The target is the molecular chaperone DnaJ from Acidobacteriota.

Target sequence: MAGLVPSTASDHRDPEALHVRAAELQSILETRLADVDRLGSELAMFTMSYRQRVGLLYEQLDELEREIAEAEHDVRAAREGGSASADRPPPARPEPLPRFTTDAVRKLFRDVAKAIHPDLAGDELARHRRHMLMVEANRAYAVGDEERLRAILEAWGRRLEPVQGEDSNATARIARRIQQLEEQITVADSELAALHDSPMWKLKAMVDEASGRGRDLVRDMVGRLKRDILVAHNRLDAIRSIR

Starting nanobody, numbered sequentially along the chain: QVQLVESGGGLVQAGDSLRLSCAASGRSFSNYVFAWFRQAPGKEREFVAAIMWPPDPTYYADSVRGRFTISKDNAKNTVNLRMNSLKSEDTAIYYCAAGNIFYTDNMSSPESYDYWGQGTQVTVSS

The predicted pose of the binder on its target:
């Protein structure tokens, strides 16, 4: 049966072409969402590993450098006739920043929390993504950043709205579905771009490139840091032995 | 107290080079990303360049890629921005910023940064 849509339909496109287009967009969207979830998970795993392997060693070295600076100060003070006080007044604890909230900020935060709550996610990767947005929302709320909260809600709201069917016009319904798919693809592409903008992504890319050349950059960093920690320990011991 | 202090701004002619410096003090900045932002009159603050602690990956806005170079001097605890082939559209107040890499989700977003300098003026005349 060779059914052509009559050319008298001036307001609508060929329904078969619209269905093909919708199917193409659905496939593109599924690929984009899979990439967002996969790359986001890979980045989260790398970040956790890097913090455990490298981040903690930097914190350890920083503490040693603080101790060395204190020990050097005490030796100088003792030689110049000053008292080497083991009891420096601790710095005052940083006061927690006062939370500034307005009714507008509180309402925006509630709207964000309702929209992106991780407990509503259908899978682990979507739940992780929603969790990261909630962390960002909590941070914005703590400082009263109304613009940031509004941006989160706006971007998320576009993803959650269901396709509304108009029962009497299947062509209008499929056209609306196409528009929704295009919007969802745009949001997904924005999420991929944001992922690539993160500092940890840049670091991971460098590590992965080096791995392709047979070099383990993280292992090299760990080795360097462990040597620096050992040197710092020995320096601290030498300064303290002067006493 | 934590301080970021920019220096090196000034008035230059188009095509000239200029070097900005950001001195960081008051804490260790291990595990931090440092960035330069700029703000022209009547415009929003714009990302320019960023550098992380070793292995020192760098990132640049498209408008400055190939002309600007961000670098660190670990001994002096400074971050530098070498600006070559300056154009009139580079005229702005340049700000140094620092953010913890584990909590920074977008290097291009000013909200990702915990510490800010006071800024230094760069003016490029034609």
């Amino acid at each position: 049966m060779a059914g052509l849509v009559p050319s008298t339909a001036s307001d609508h496109r060929d329904p078969e072409a619209l269905h093909v287009r919708a199917a193409e967009l659905q496939s593109i969207l599924e690929t984009r969402l899979a990439d967002v979830d996969r790359l986001g998970s890979e980045l989260a795993m790398f970040t956790m590993s890097y913090r455990q392997r490298v981040g903690l060693l930097y914190e350890q070295l920083d503490e040693l450098e603080r101790e060395i600076a204190e020990a050097e100060h005490d030796v100088r003070a003792a030689r110049e006739g000053g008292s080497a006080s083991a009891d420096r007044p601790p710095p005052a604890r940083p006061e927690p920043l006062p939370r500034f909230t307005t009714d507008a900020v509180r309402k925006l935060f509630r709207d964000v929390a309702k929209a992106i709550h991780p407990d509503l996610a259908g899978d682990e990767l979507a739940r992780h993504r929603r969790h990261m947005l909630m962390v960002e929302a909590n941070r914005a709320y703590a400082v009263g950043d109304e613009e940031r909260l509004r941006a989160i809600l706006e971007a998320w709201g576009r993803r959650l709205e269901p396709v509304q069917g108009e029962d009497s016009n299947a062509t209008a319904r499929i056209a609306r579905r196409i528009q929704q798919l295009e919007e969802q693809i745009t949001v997904a592409d924005s999420e991929l771009a944001a992922l690539h903008d993160s500092p940890m992504w840049k670091l991971k890319a460098m590590v992965d490139e080096a791995s392709g050349r047979g070099r383990d950059l993280v292992r090299d960093m760990v080795g360097r840091l462990k040597r620096d920690i050992l040197v710092a320990h020995n320096r601290l011991d030498a300064i303290r032995s002067i006493r | 107290q934590v301080q970021l202090v920019e220096s090196g701004g000034g008035l230059v002619q188009a095509g000239d080079s200029l070097r900005l410096s950001c001195a960081a003090s008051g804490r260790s900045f291990s595990n931090y990303v440092f960035a330069w932002f700029r703000q022209a009159p009547g415009k929003e603050r714009e990302f320019v360049a960023a550098i992380m602690w070793p292995p020192d990956p760098t990132y640049y806005a498209d408008s400055v890629r190939g002309r600007f170079t961000i670098s660190k001097d670990n001994a002096k605890n400074t971050v530098n921005l070498r600006m070559n082939s300056l154009k009139s559209e580079d005229t702005a107040i340049y700000y140094c910023a620092a953010g913890n890499i584990f909590y920074t989700d977008n290097m291009s977003s000013p909200e990702s940064y915990d510490y800010w300098g006071q800024g230094t003026q760069v003016t490029v005349s034609s």

All structures and binding effects here are predicted by computation, not measured.

## Variant 1

p.Ser30Asn + p.Pro54Ile versus the starting design: predicted binding is about equivalent. In CDR1, Asn30 keeps serine's hydrogen bond to target Asp62 and its contact with target Tyr58. In CDR2, Ile54 rests against Tyr58, which proline only grazed, but binder Trp53 loses its packing there. Binder Ser108 gains a hydrogen bond to target Asp197. The gains and loss may offset each other, and the starting design remains the incumbent.

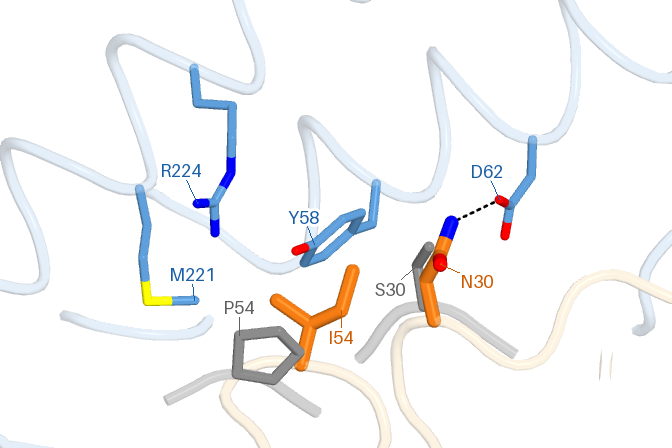
p.Ser30Asn + p.Pro54Ile near target Tyr58 and Asp62, with old side chains gray, new ones orange and target residues blue. Throughout, dashed lines are the polar contacts of just the one model drawn; only those that persist from model to model count as bonds in the text.

## Variant 2

The predicted effect of p.Ser30Ile + p.Tyr59Phe + p.Ser108Ile is unfavorable for binding. The variant cannot be placed reliably on the target, so only the old contacts offer clues. Each substitution removes a hydroxyl, and Ile30 cannot supply serine's hydrogen bond to target Asp62. Binder Tyr59 lay against target Lys202, and Ser108 skimmed target Asp197.

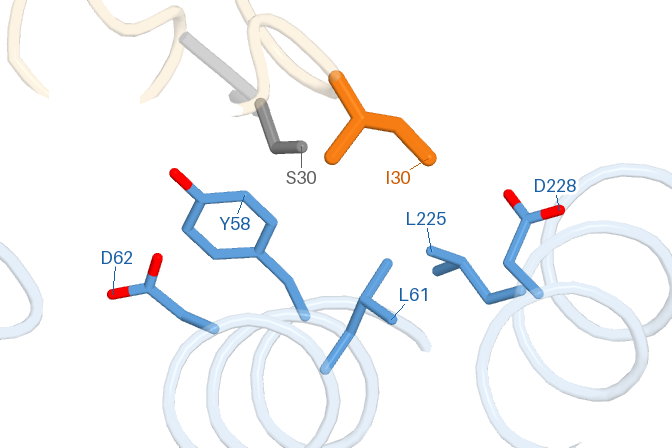
p.Ser30Ile near target Tyr58, Leu61 and Asp62.

## Variant 3

For binding to the target, p.Ser28Ile + p.Tyr59Gln + p.Thr104Ser is predicted to be very harmful. No dependable pose emerges. Ile28 lacks the hydroxyl that bonded to target Asp62, Gln59 has no ring to lay against target Lys202, and Ser104 offers target Pro199 less surface than threonine. Any of these could contribute.

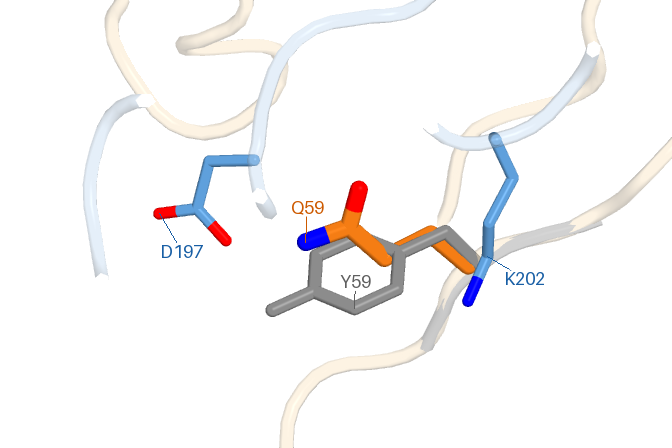
p.Tyr59Gln overlaid on the incumbent's pose, near target Asp197 and Lys202.

## Variant 4

On a quick pass, p.Ser28Pro + p.Met52Ile + p.Met107Pro seems to hurt predicted binding. The pose is uncertain. In CDR3, Met107 made a backbone-to-backbone hydrogen bond with target Asp197, which proline, being rigid and lacking an amide hydrogen, could disrupt. Ser28's bond to target Asp62 and Met52's fit against target Pro199 are also at risk.

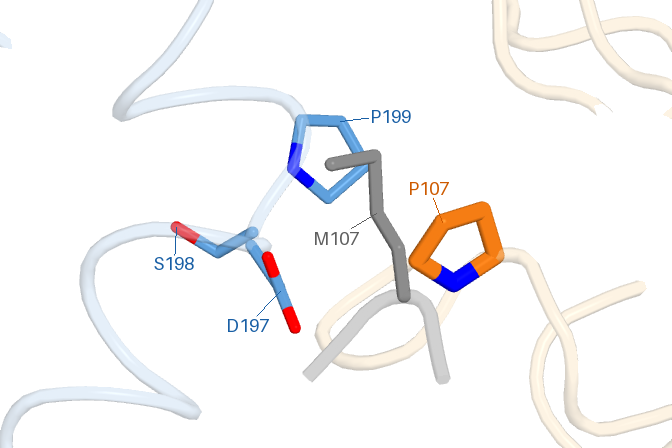
p.Met107Pro near target Asp197, Ser198 and Pro199.

## Variant 5

p.Asp56Lys + p.Thr104Val + p.Ser108Gly versus the incumbent: predicted binding is far weaker. The model settles on no clear pose, and the old contacts explain little. Binder Asp56 had no steady partner, Ser108 hardly reached target Asp197, and valine resembles the threonine that touched target Pro199. The charge reversal or altered loop shape may matter.

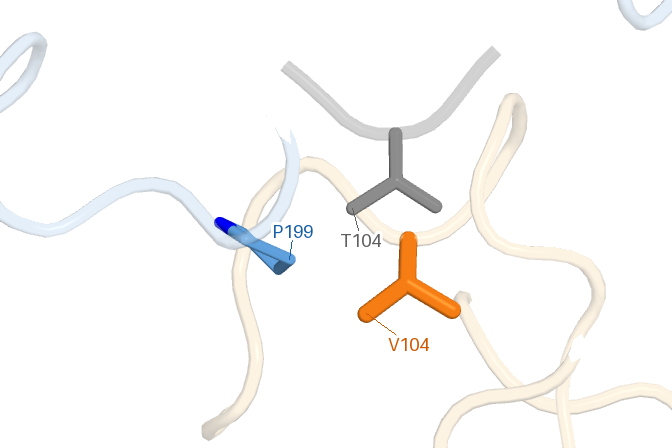
p.Thr104Val beside target Pro199.

## Variant 6

The expected effect of p.Ser28Ile + p.Met52Lys + p.Phe102Ile is strongly unfavorable for binding. Placement is again unreliable. Lys52 brings a charge where methionine met the nonpolar ring of target Pro199, plausibly a poor match. The variant also gives up Ser28's hydrogen bond and the Phe102 ring that touched target Tyr50, Arg51 and Met200.

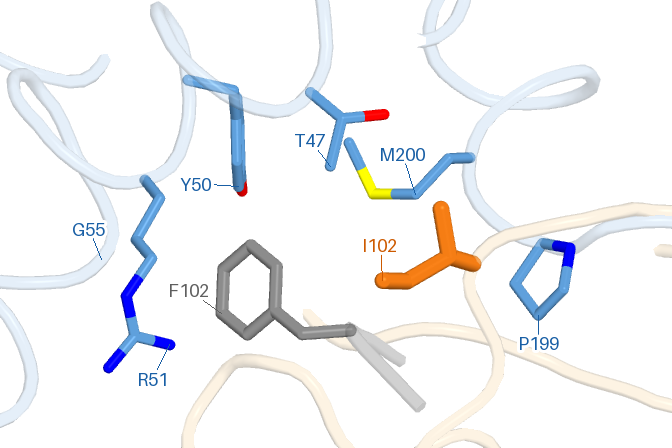
p.Phe102Ile overlaid on the incumbent's pose, near target Tyr50, Arg51 and Met200.

## Variant 7

For binding, p.Met52Lys + p.Tyr103Glu is predicted to be very harmful. There is no trustworthy pose. Binder Tyr103 had no steady target contact, so suspicion falls again on lysine beside target Pro199, although the new glutamate could also disturb CDR3.

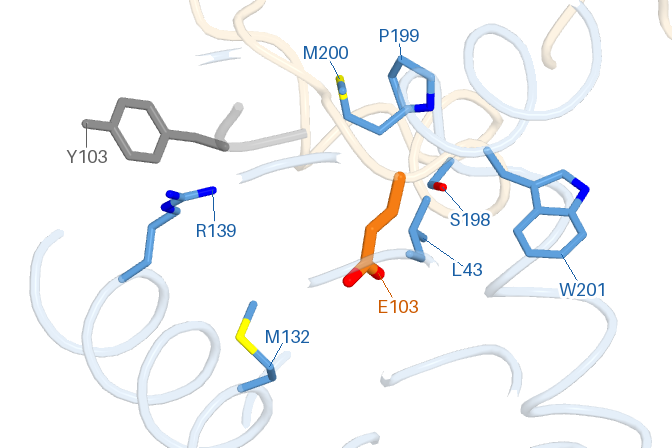
p.Tyr103Glu overlaid on the incumbent's pose, near target Arg139, Pro199 and Met200.

## Variant 8

At first look, p.Pro54Trp + p.Pro57Trp + p.Thr104Trp seems to hurt predicted binding badly. The binder's position is unresolved. Pro57 sat against target Met206, Thr104 sat against target Pro199, and Pro54 touched only lightly. Bulky indoles may crowd these sites, while losing the prolines may loosen CDR2.

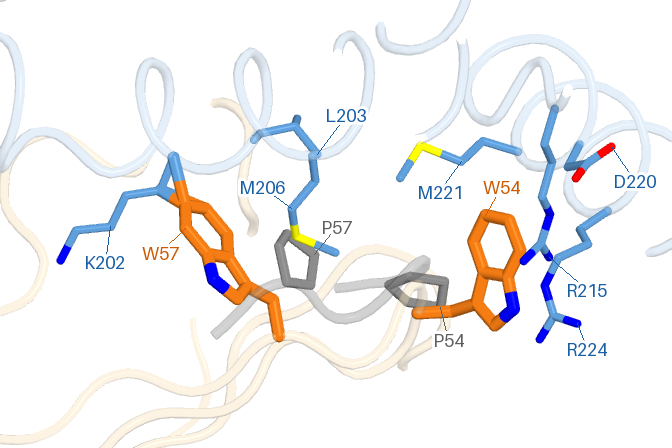
p.Pro54Trp + p.Pro57Trp near target Leu203, Met206 and Met221.

## Variant 9

p.Asn31Trp + p.Tyr59Ile + p.Thr104Trp versus the incumbent: predicted binding is weaker. No convincing pose is found. Binder Asn31 only brushed target Gly55 and Tyr58, but light contact need not mean room for tryptophan. Crowding at target Pro199 or loss of the ring against target Lys202 could also be responsible.

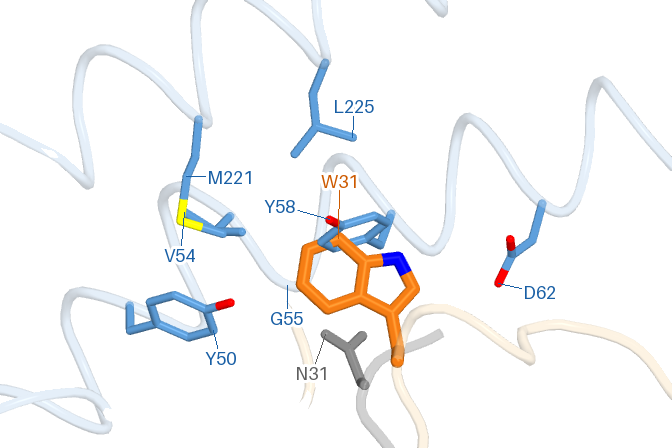
p.Asn31Trp overlaid on the incumbent's pose, near target Tyr50, Gly55 and Tyr58.

## Variant 10

The modelled effect of p.Ile101Thr + p.Phe102Ile + p.Ser108Val is strongly unfavorable for binding. The arrangement of the complex is uncertain. Binder Ile101 covered target Pro199 and Met200, and smaller, more polar threonine probably suits them less well, especially with neighboring Phe102 also leaving its site at Met200.

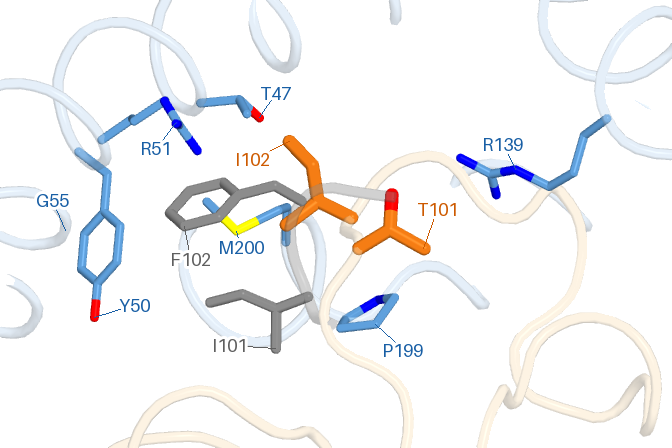
p.Ile101Thr + p.Phe102Ile overlaid on the incumbent's pose, near target Tyr50, Pro199 and Met200.

## Variant 11

For binding, p.Met52Pro + p.Glu111Asp is expected to be very harmful. This variant also lacks a reliable pose. Binder Glu111 had no steady contact and keeps its charge, so the likelier cause is Pro52, which lacks methionine's reach toward target Pro199 and constrains the backbone. Nothing has yet displaced the starting design.

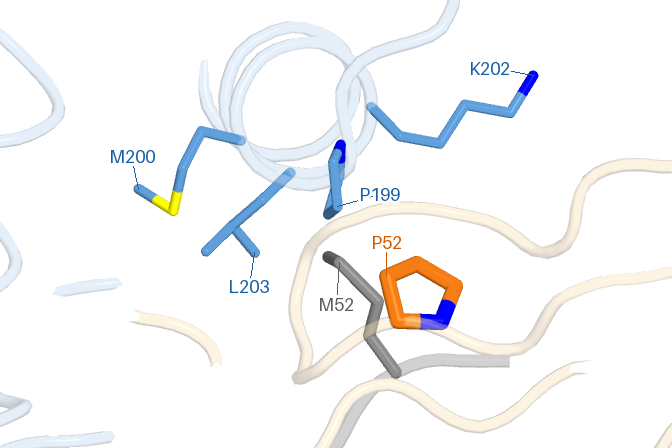
p.Met52Pro overlaid on the incumbent's pose, near target Pro199 and Leu203.

## Variant 12

On a quick pass, p.Ser28Thr + p.Pro54Ile seems to help predicted binding. Thr28 preserves a hydroxyl bond to target Asp62, and Ile54 again meets target Tyr58 as binder Trp53's packing there disappears. The pose shifts, and binder Asn31 gains a hydrogen bond to the backbone of target Gly55. Ile54 brought no net gain alongside Asn30, so threonine or the combination probably matters. This variant becomes the incumbent.

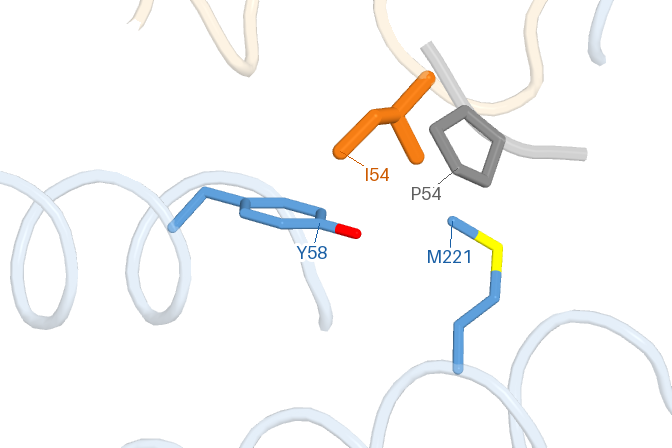
p.Pro54Ile near target Tyr58 and Met221.

## Variant 13

p.Ile101Leu + p.Tyr103His versus the incumbent: predicted binding is far weaker. Leu101 still contacts target Pro199 and Met200. In the incumbent's pose, Tyr103 touches target Pro98 and hydrogen-bonds to target Arg51, whereas the shorter histidine keeps only Pro98. The binder shifts, losing the hydrogen bonds from Thr28 and Asn31 and the contact between Phe102 and target Met200. Modest CDR3 changes thus appear to reach CDR1, and neither is kept.

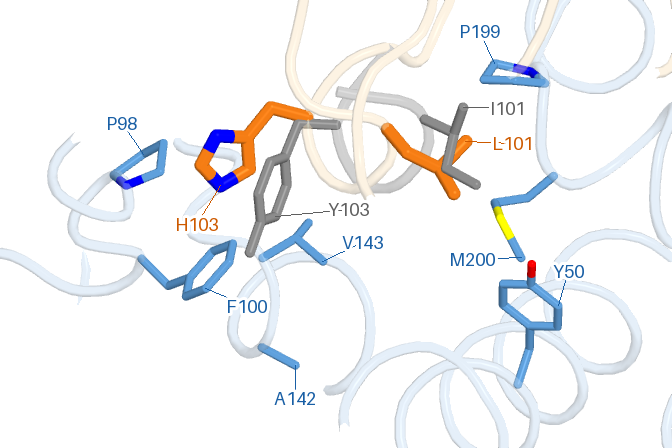
p.Ile101Leu + p.Tyr103His near target Pro98, Pro199 and Met200.

## Variant 14

The predicted effect of p.Ser30Gly + p.Asp105Tyr + p.Glu111Gly is favorable for binding. Gly30 gives up the bond to target Asp62 and most contact with target Tyr58. As the pose shifts, however, binder Asn31 settles against Tyr58, and Thr28 nestles against Asp62, bonding through its backbone instead of its side chain.

Aspartate at binder position 105 only skimmed target Ala194 and Ser198, while tyrosine reaches target Arg139, whose flat, charged end can suit an aromatic ring. Gly111 grazes target Val143. The gain cannot be assigned to one substitution, and all three enter the incumbent.

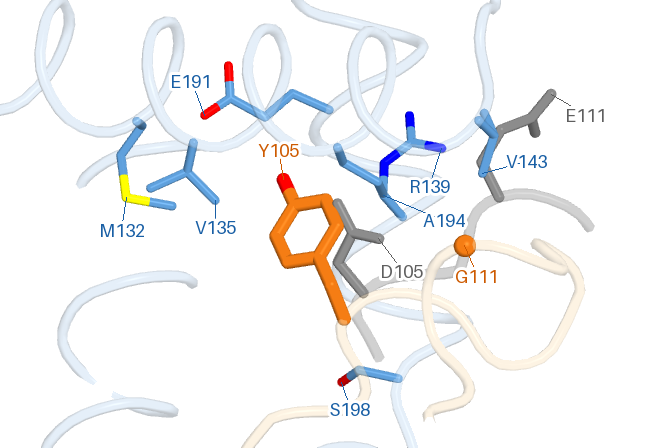
p.Asp105Tyr + p.Glu111Gly near target Arg139, Val143 and Ala194.

## Variant 15

For binding, p.Pro55Phe + p.Phe102Val + p.Asp114Ala is predicted to be beneficial. Phe55 keeps proline's contacts with target Leu203, Met206 and Met221 and extends to Leu217, plausibly filling this hydrophobic patch better. Val102 retains target Tyr50 and Arg51 but gives up Thr47, Gly55 and Met200. Binder position 114 makes no steady contact before or after.

In the shifted pose, binder Asn31 trades its bond to target Gly55 for a hydrogen bond and packing with Tyr50. Binder Ile54 reaches target Met221, while Tyr105 leaves target Arg139. All three substitutions are carried forward.

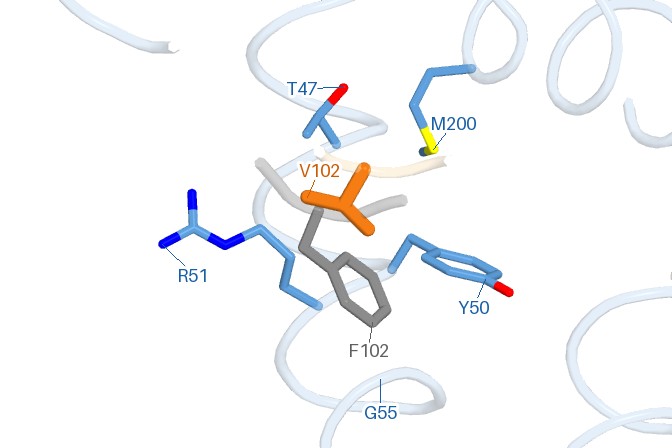
p.Phe102Val near target Tyr50, Arg51 and Met200.

## Variant 16

At first look, p.Thr28Arg + p.Ile101Gln + p.Tyr115Lys seems to hurt predicted binding badly. Arg28 forms salt bridges with target Glu65 and Asp228 but abandons threonine's bonds to Asp62. The pose moves, and binder Arg27 loses its own salt bridge to Asp62 and approaches like-charged target Arg235.

Gln101 hydrogen-bonds to target Tyr50 but loses isoleucine's packing against Tyr50, Pro199 and Met200, and binder Asn31 leaves Tyr50 too. Lys115 drops a faint contact with target Glu95. The new polar bonds apparently do not repay these losses, and the incumbent stands.

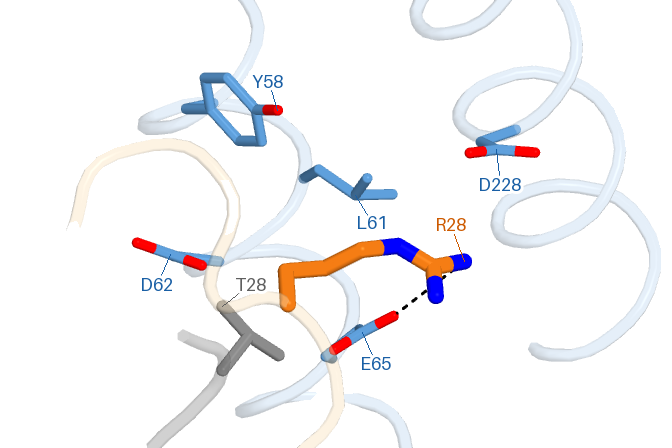
p.Thr28Arg near target Asp62, Glu65 and Asp228.

## Variant 17

p.Gly30Ser + p.Val102Phe versus the incumbent: predicted binding is far weaker. Both restore starting residues. Ser30 regains target Tyr58 but not the bond to Asp62, Phe102 regains target Gly55 and Met200, and binder Met107 adds target Lys202. However, binder Asn31 and Ile101 both lose target Tyr50. The larger side chains may obstruct that fit, though their separate effects are unknown. Neither is kept.

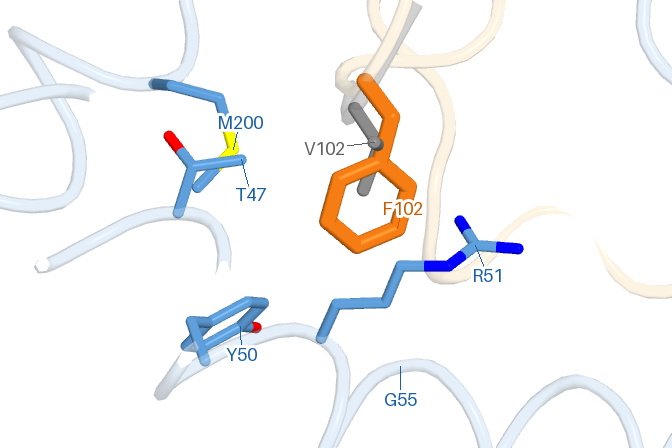
p.Val102Phe near target Tyr50, Gly55 and Met200.

## What the predictions favor

The best design is variant 15, which has a confidently modelled interface and is predicted to bind far better than the start.

Final sequence: QVQLVESGGGLVQAGDSLRLSCAASGRTFGNYVFAWFRQAPGKEREFVAAIMWIFDPTYYADSVRGRFTISKDNAKNTVNLRMNSLKSEDTAIYYCAAGNIVYTYNMSSPGSYAYWGQGTQVTVSS

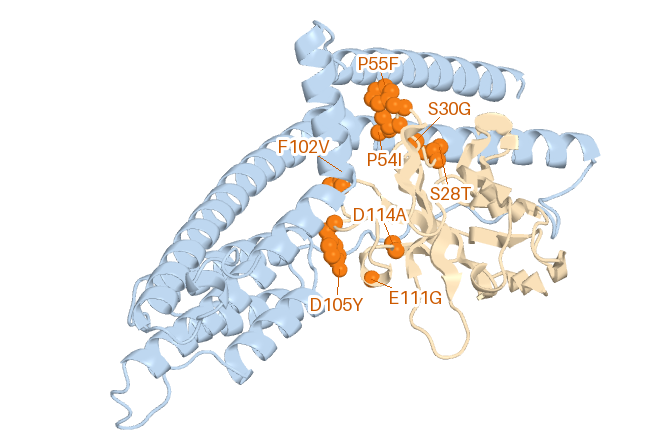
The final complex, with the target pale blue, the binder pale orange and side chains that differ from the start as orange spheres.

The predictions favor nonpolar cover for the target's hydrophobic surface. Binder Val33, Met52, Ile101, Thr104 and Met107 surround target Pro199. An aromatic at binder position 55 spans target Leu203, Met206, Leu217 and Met221, flanked by Ile54 and Pro57, with binder Tyr59 against target Lys202. Binder Tyr103 and Tyr105 add contacts at target Leu97 and Val143.

Polar groups hold the edges. Target Asp62 takes a salt bridge from binder Arg27 and hydrogen bonds from a small hydroxyl-bearing residue at 28, while target Asp197 bonds to binder Ser108 and the backbone of Met107. Target Tyr50 is met by binder Asn31 and Ile101, an arrangement favored with small residues at 30 and 102 in the final setting.

Most cautions are tentative, because substitutions came in groups. The predictions disfavor charge or proline at binder position 52, polar side chains at 101, tryptophan at 104, proline at 107, and long or nonpolar replacements at 28. They also argue against adding bulk or salt bridges at the expense of the fit around target Tyr50, Asp62 and Pro199.